# Substitutions at an antibody interface with a Panacea domain protein

The target is a bacterial antitoxin SocA-like Panacea domain-containing protein.

Target sequence: MALSKYEYSMELLAAMACKTIAEQKKIPQIKAFDSFIKSKTANMLFDERTAFWCNGPDYIADEYNREMESRVR

Starting antibody Fv: VH: EVQLVQSGAEVKKPGASVKVSCKASGYTFTDFAIHWVRQAPGQGLEWIGGIYPINSFKFYRRKFQGRVTMTADTSTSTVYMELSSLRSEDTAVYYCARNSDDNYAFLYWGQGTLVTVSS VL: DVQVTQSPSSLSASVGDRVTITCRSSESTSESEEVELLSWYLHKPGKAPQLLIYEASNLASGVPDRFSGSGSGTDFTLTISSLQPEDFATYYCQQPQFLGVTFGQGTKVEIK

Predicted complex (target, then binder):
């Protein structure tokens, strides 16, 4: 059964992406979320015009990681 | 200095709604979530929910889902909490609170807003 | 849903007594080997809560050193080494979760 848009709410996708980020960075999910929510990646996710919510949580986590890597430079 | 200043006391009838404001100053408003906590007479502290003002992302305790709405106005650095379908059990002092910088303890609190629900 | 239980619910003590309050959580905050994110508050009628301890054991700025915190996993303790008259209050522990916050039910400390 394909998941509906409601089952992949933006909150759920953010939570799942932050779980992936937290596991990768070995930090609590709450800390991963605090950094994520302030990112441009999160702004794309919560902007309905981007349709970014159609992507899976791993893709969202990858976009966040690319963004953070570019800030270091 | 960080300050959270809340709107004044409210008296409401059952079934009405109340909207409490929390004006923040002394820090970058969009850097931190604002949380709401209440205390009913003779009861402990009860977390209601929070909002990230940067993008208006909201999260509520399940008990309040459907009755609470939180909004943020970045132009005035103010968060609002609206609680609908009020009952006598909603009589409480309502506090807004902000996290400290790099931990999730509530270092900064508003002065509290008494909401009384009575016939 | 995380449950946070304090013990005792209330106690009476004399000035100078050592007071110990415990906080027990149904879920650990340290499953990922991270810092314990448990905090302790003092609350007096008519005033906003005051942070005492953050991250289980760190004393907040301006808080007297008779207050201390310890514990990890699901079990935490607040200790007041020598109770003072101004310590008459209700004490709360608080555990943050992902998109959530839970307070203990409170411990009322009464001065005899």
């Amino acid at each position: 059964m394909a998941l509906s848009k409601y089952e992949y709410s933006m909150e759920l996708l953010a939570a799942m992406a932050c779980k992936t980020i937290a596991e990768q960075k070995k930090i609590p999910q709450i800390k991963a979320f605090d950094s994520f929510i302030k990112s441009k990646t999160a702004n794309m996710l919560f902007d309905e015009r981007t349709a970014f919510w159609c992507n899976g949580p791993d893709y969202i986590a990858d976009e966040y990681n690319r963004e953070m890597e570019s800030r270091v430079r | 200095e960080v300050q959270l200043v809340q709107s004044g006391a409210e008296v409401k009838k059952p079934g009405a709604s109340v909207k409490v404001s929390c004006k923040a100053s002394g820090y970058t408003f969009t850097d931190f979530a604002i949380h709401w906590v209440r205390q009913a007479p003779g009861q402990g502290l009860e977390w209601i929910g929070g909002i990230y003002p940067i993008n208006s992302f909201k999260f509520y305790r399940r008990k309040f889902q459907g009755r609470v709405t939180m909004t943020a106005d970045t132009s005035t650095s103010t968060v609002y909490m609206e609680l609908s379908s009020l009952r006598s059990e909603d009589t409480a002092v309502y506090y807004c609170a902000r996290n400290s910088d790099d931990n999730y303890a509530f270092l900064y609190w508003g002065q509290g807003t008494l909401v009384t629900v009575s016939s | 849903d995380v449950q946070v239980t304090q013990s005792p619910s209330s106690l009476s003590a004399s000035v100078g007594d050592r007071v110990t309050i415990t906080c027990r959580s149904s879920e650990s905050t340290s499953e990922s080997e991270e810092v314990e994110l448990l905090s302790w508050y003092l609350h007096k009628p008519g005033k906003a809560p005051q942070l005492l301890i953050y991250e289980a054991s760190n004393l907040a700025s301006g808080v007297p050193d008779r207050f201390s915190g310890s514990g990890s996993g699901t079990d935490f303790t607040l200790t007041i080494s020598s109770l003072q008259p101004e310590d008459f209050a209700t004490y709360y522990c608080q555990q943050p979760q992902f998109l959530g916050v839970t307070f203990g039910q409170g411990t009322k400390v009464e001065i005899k």

Binding has not been measured, and every structure and outcome described here is a computational prediction.

## The CDR loops and the target's K26–K38 segment

If VH I54S is introduced into CDR-H2 (numbering is sequential along each chain), the target is predicted to find the binder a looser partner. The isoleucine rests against target K38, whereas serine only grazes target I37 and N43. The backbone hydrogen bond between VH D31 and target K38 also disappears, as does the packing of VH Y104 on target K31, and new contacts elsewhere do not compensate. Serine is probably too short to cover the aliphatic stem of the lysine. The starting design remains the current lead.

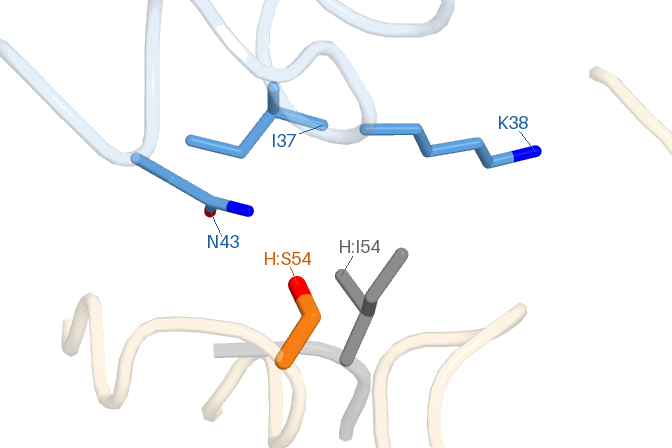
VH I54S beside target I37, K38 and N43, with the old side chain in gray, the new one in orange and target residues in blue. These views use one predicted model apiece and draw its polar contacts as dashes; the text goes by what most predictions agree on, which may be fewer bonds.

The predicted outcome of VL E34A, in CDR-L1, is a complex of about the same stability. The glutamate only brushes target K26, and alanine makes no lasting contact. Despite the opposite charges, this pairing appears to contribute little, and the substitution is not retained.

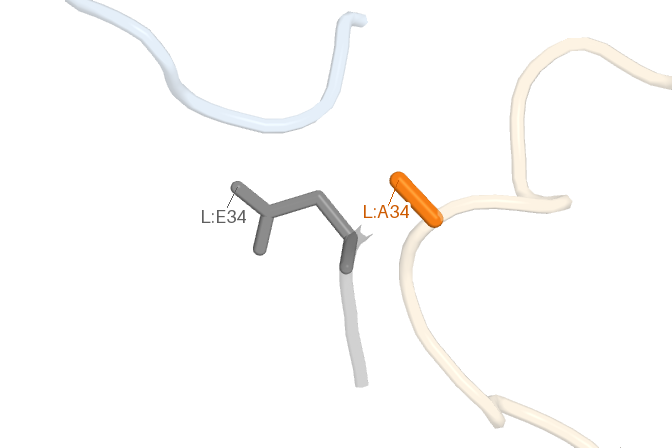
VL E34A, with the old binder laid onto the new pose and no target residue close enough to be drawn.

Consider next VH I54L, which is predicted to hurt binding. Leucine touches target I37 and K38 only lightly, and a new hydrogen bond from VH N55 to target N43 does not offset the lost packing. Since leucine matches isoleucine in size and hydrophobicity, shape seems to matter here, perhaps through isoleucine's β-branch.

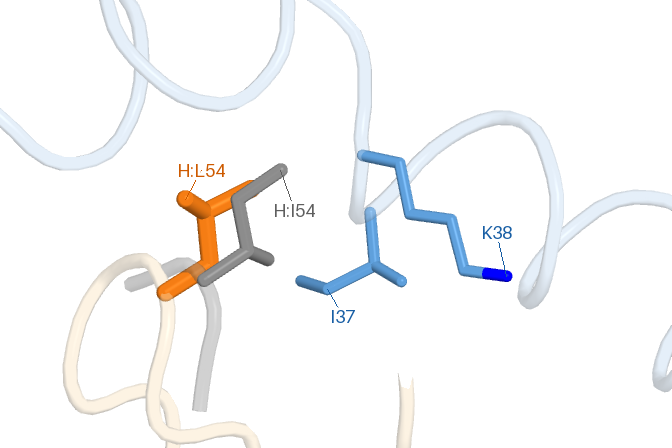
VH I54L beside target I37 and K38.

The VH Y104D variant, altered in CDR-H3, loses predicted affinity. The tyrosine lies across I30, K31 and D34 of a target helix, while aspartate scarcely reaches the first two. A salt bridge forms between VL E55 and target K31, but apparently cannot repay the cost of removing a broad ring and placing a negative charge near target D34.

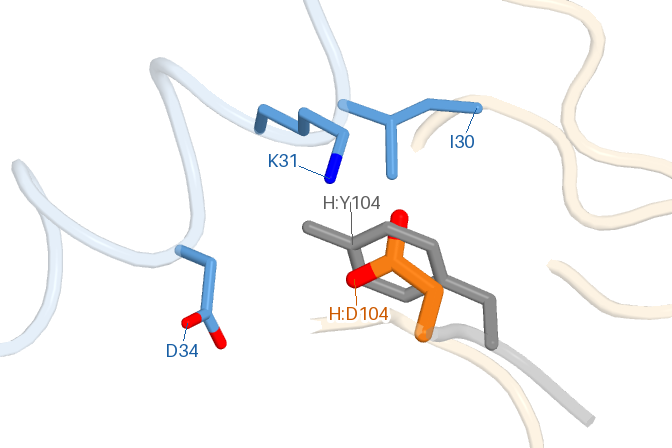
VH Y104D with target I30, K31 and D34.

With VH D31Q + VH I54K + VL S32R, the binder is expected to rank far below the current lead. Beforehand, VH D31 makes a backbone hydrogen bond with target K38, VH I54 packs against that lysine, and VL S32 has no stable partner. The variant cannot be placed reliably on the target. Repulsion between VH K54 and target K38 is plausible, but the three effects cannot be separated.

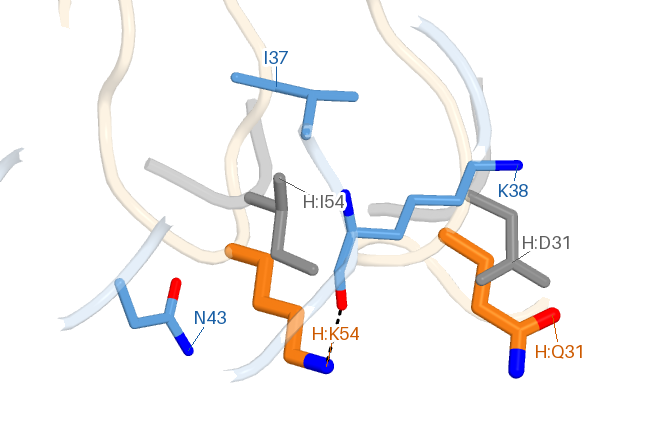
VH I54K and VH D31Q with target I37, K38 and N43.

With VL L99T in place in CDR-L3, the target is predicted to be engaged less well than by the current lead. Leucine contacts the ring of target F33, and threonine keeps no steady hold on the target. The shorter, more polar side chain probably leaves that hydrophobic surface partly uncovered.

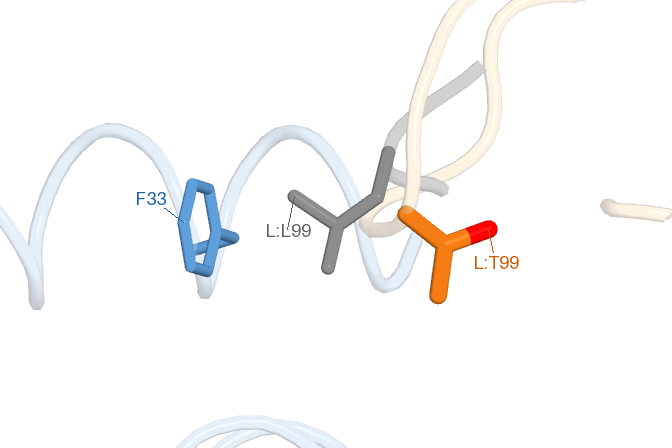
VL L99T beside target F33.

If VL P96F is engineered into the same loop, the binder is predicted to become a tighter partner. Proline only skims target I30, whereas phenylalanine packs against it. Further packing appears between VL F98 and target I30, VL L37 and target P28, and VH Y52 and target D34, although VH N55 loses its hydrogen bond to the target I37 backbone and its contact with target F46. Better burial of the nonpolar surface around target I30 may explain the gain. This variant becomes the current lead.

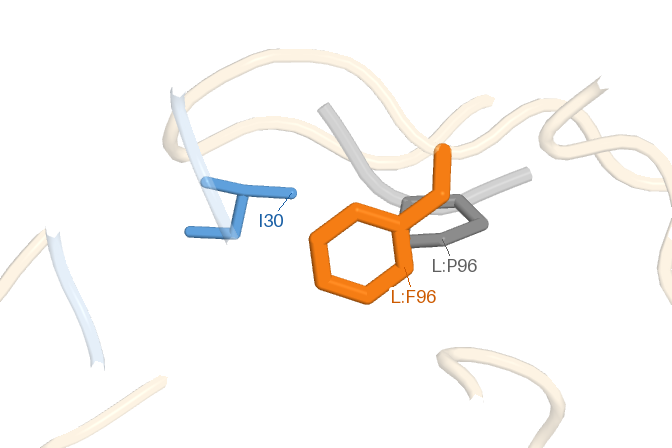
VL P96F beside target I30.

## The VH loops and the target helices

The computed outcome of VH Y52R, in CDR-H2, is a strongly destabilized complex. Tyrosine sits against target F33, D34 and I37 and hydrogen-bonds to the aspartate; with arginine, no dependable binding arrangement emerges. Arginine could in principle pair with target D34, but it presumably cannot replace a rigid ring on the flanking hydrophobic residues.

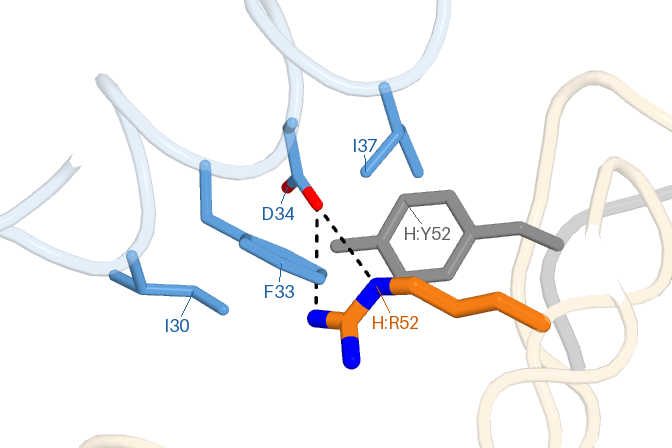
VH Y52R with target I30, F33, D34 and I37.

Turning to VH N103G in CDR-H3, predicted binding is essentially unchanged. Neither asparagine nor glycine makes a persistent contact with the target, which suggests that this side chain is dispensable. The current lead keeps its asparagine.

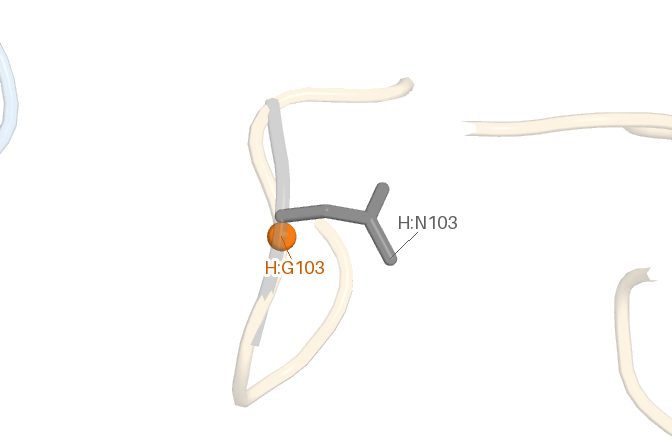
VH N103G, with no target residue near enough to be drawn.

The VH N55R variant gains predicted affinity. In the current lead, this CDR-H2 asparagine merely leans on target I37. Arginine preserves that contact, hydrogen-bonds to the backbone of target I37 and S39, and both packs against and hydrogen-bonds to target N43. Its length and multiple donors seem well suited to the end of a helix, where backbone carbonyls are often free to accept hydrogen bonds. The substitution joins VL P96F in the current lead.

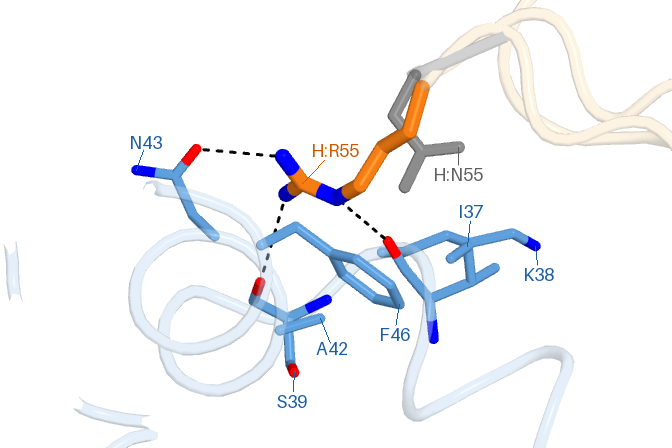
VH N55R with target I37, K38, S39, A42, N43 and F46.

With VH F57Y + VH A105G + VL V35I, the binder is expected to rank above the current lead. In CDR-H2, VH Y57 keeps the phenylalanine's contacts with target E11, F33 and F46 but gives up target I37. VH position 105 has no steady contact before or after, while VL I35 in CDR-L1 newly reaches target P28. Elsewhere, VH Y104 trades packing on target D34 for a hydrogen bond to the target I30 backbone, VL S32 meets target K26, and VL F96 no longer packs against target I30. Glycine may let CDR-H3 settle differently, and the added hydroxyl may suit the surroundings of target E11, but neither effect is isolated. All three substitutions are carried forward.

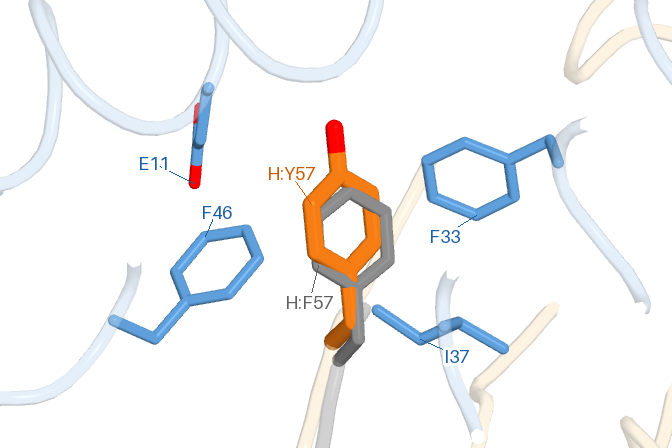
VH F57Y with target E11, F33, I37 and F46.

## The VL loops and the surface around target P28 and F33

With the reversion VL I35V in place, the target is predicted to be engaged about as well as by the current lead. Packing against P28, in a target loop, dwindles to a marginal touch. The preceding gain therefore probably comes from one or both VH substitutions. The current lead retains isoleucine.

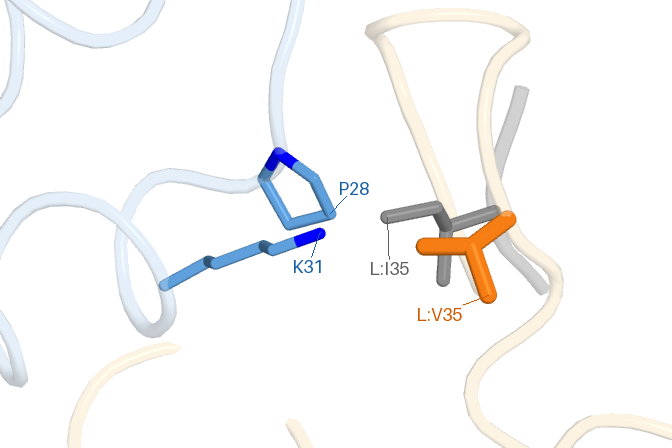
VL I35V with target P28 and K31.

If VL F98I is introduced into CDR-L3, the target is predicted to find the binder a much looser partner. Phenylalanine spans target A15, Q29, I30 and F33, of which isoleucine keeps only the glutamine. VL S32 also loses target I27, VL L99 loses target I30, and VH R55 loses its hydrogen bond to the target I37 backbone. Hydrophobicity alone seems insufficient, and the long, flat ring may help seat the whole interface.

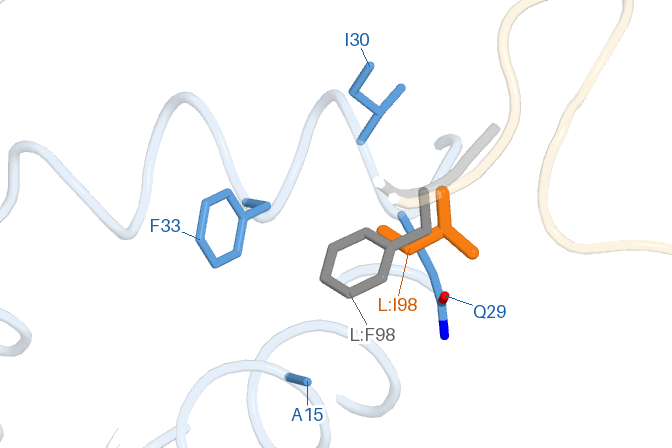
VL F98I with target A15, Q29, I30 and F33.

The modelled outcome of VH Y57F + VL S32V + VL F98N is a greatly destabilized complex. VH F57 adds target A14 and I37 to the tyrosine's contacts. VL V32 still lies against target K26 and I27 but lacks the serine's hydrogen bond to the lysine's backbone, and VL N98 hardly reaches target Q29 and I30. VH Y104 also loses its hydrogen bond to the target I30 backbone. Given VL F98I, removal of that ring is the likeliest cause, although the other substitutions may contribute.

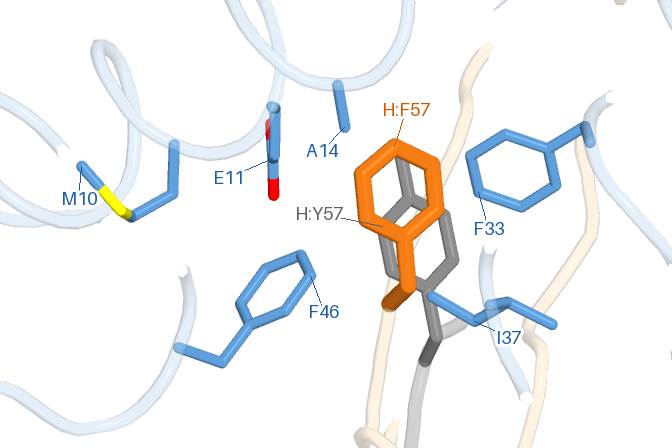
VH Y57F with target M10, E11, A14, F33, I37 and F46.

Consider VL L99R, which is predicted to hurt binding severely. In the current lead, leucine covers both target I30 and F33, whereas arginine finds no stable partner. VL F96 regains target I30, but VH Y104 loses its hydrogen bond to that residue's backbone. Together with the threonine variant, this suggests that the site needs a nonpolar side chain and accommodates a charge poorly.

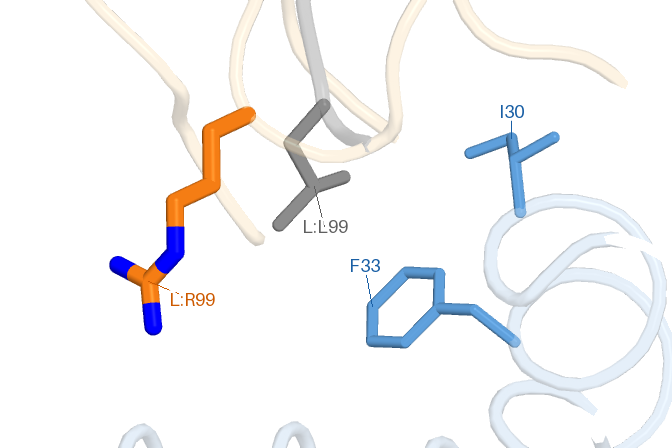
VL L99R beside target I30 and F33.

## CDR-H2 and the surface around target D34 and I37

The VH Y52W variant loses predicted affinity. Tryptophan preserves the contact with target F33 and the hydrogen bond to target D34, but no longer packs against target D34 or I37. Across the interface, VL S32 loses its packing on target K26 and I27, and VL L99 on target I30. The bulkier indole may shift the binder enough to loosen the VL side.

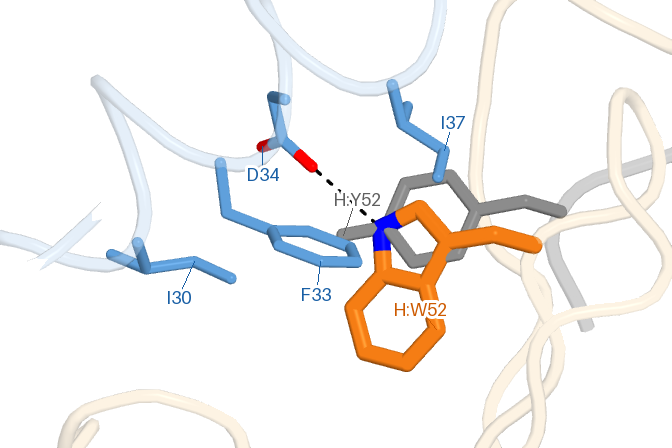
VH Y52W with target I30, F33, D34 and I37.

With VH R55D, the binder is expected to rank far below the current lead. Arginine lies along target I37, N43 and F46, with hydrogen bonds to the target I37 backbone and to target N43. The aspartate variant has no reliably modelled position, so its contacts cannot be compared. A short carboxylate, however, cannot donate hydrogen bonds and would probably be unfavorable beside backbone carbonyls.

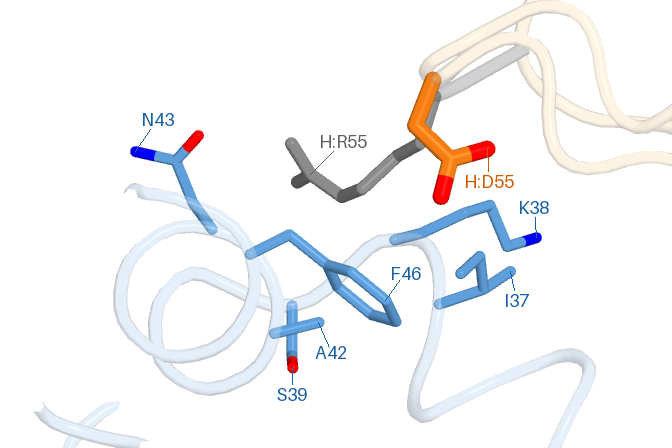
VH R55D, with the variant laid onto the earlier design's pose, beside target I37, K38, S39, A42, N43 and F46.

With VH Y52L in place, the target is predicted to be engaged far less well than by the current lead. Leucine retains only target I37, giving up target F33 and both the packing and the hydrogen bond at target D34. Packing is also lost between VH Y57 and target F46, VL S32 and target K26, and VL L99 and target I30. The milder penalty for tryptophan than for leucine or arginine suggests that this position needs an aromatic ring bearing a hydrogen-bond donor, ideally of tyrosine's size.

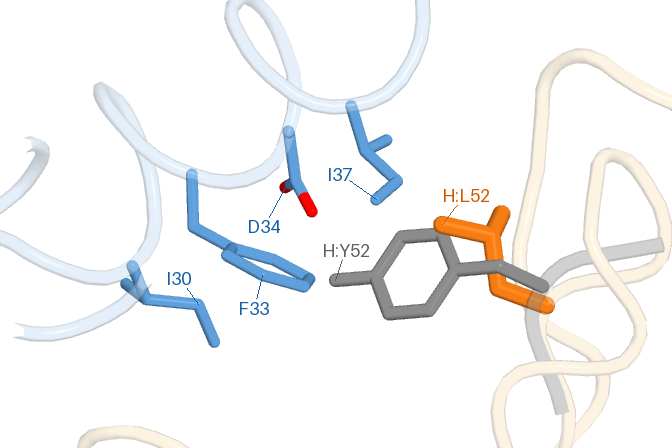
VH Y52L with target I30, F33, D34 and I37.

## The interface as a whole

The best design carries VH N55R + VH F57Y + VH A105G + VL V35I + VL P96F. It is predicted to bind far better than the starting Fv, and its interface is modelled with confidence.

Final design: VH: EVQLVQSGAEVKKPGASVKVSCKASGYTFTDFAIHWVRQAPGQGLEWIGGIYPIRSYKFYRRKFQGRVTMTADTSTSTVYMELSSLRSEDTAVYYCARNSDDNYGFLYWGQGTLVTVSS VL: DVQVTQSPSSLSASVGDRVTITCRSSESTSESEEIELLSWYLHKPGKAPQLLIYEASNLASGVPDRFSGSGSGTDFTLTISSLQPEDFATYYCQQFQFLGVTFGQGTKVEIK

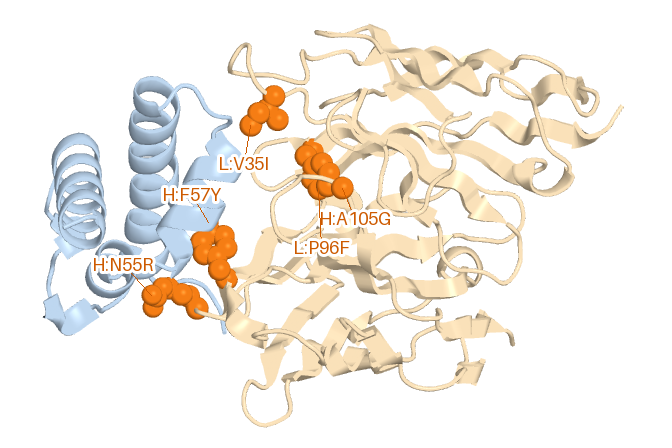
The whole final complex, with the target in pale blue, the binder in pale orange and side chains that differ from the start as orange spheres.

The predictions favor a binder that covers the hydrophobic helical face formed by target I30, F33 and I37 and makes hydrogen bonds along its margins. At the center, they favor tyrosine at VH 52 to combine packing with a bond to target D34, phenylalanine at VL 98 to bridge toward target A15, leucine at VL 99, and tyrosine at VH 104. Toward the end of that helix, they favor isoleucine at VH 54 against target K38 and a long donor, arginine, at VH 55. An aromatic ring at VH 57 covers target E11, F33 and F46, although tyrosine's advantage there is not separated from that of VH G105. Phenylalanine at VL 96 helps when introduced, even though its own packing does not persist.

The predictions disfavor removing the central rings or enlarging the one at VH 52, placing polar or charged residues at VL 99, and introducing aspartate at VH 55 or VH 104. Even an isomeric exchange is costly at VH 54. The peripheral positions VL 34, VL 35 and VH 103 tolerate the smaller side chains tried and appear to offer the most freedom.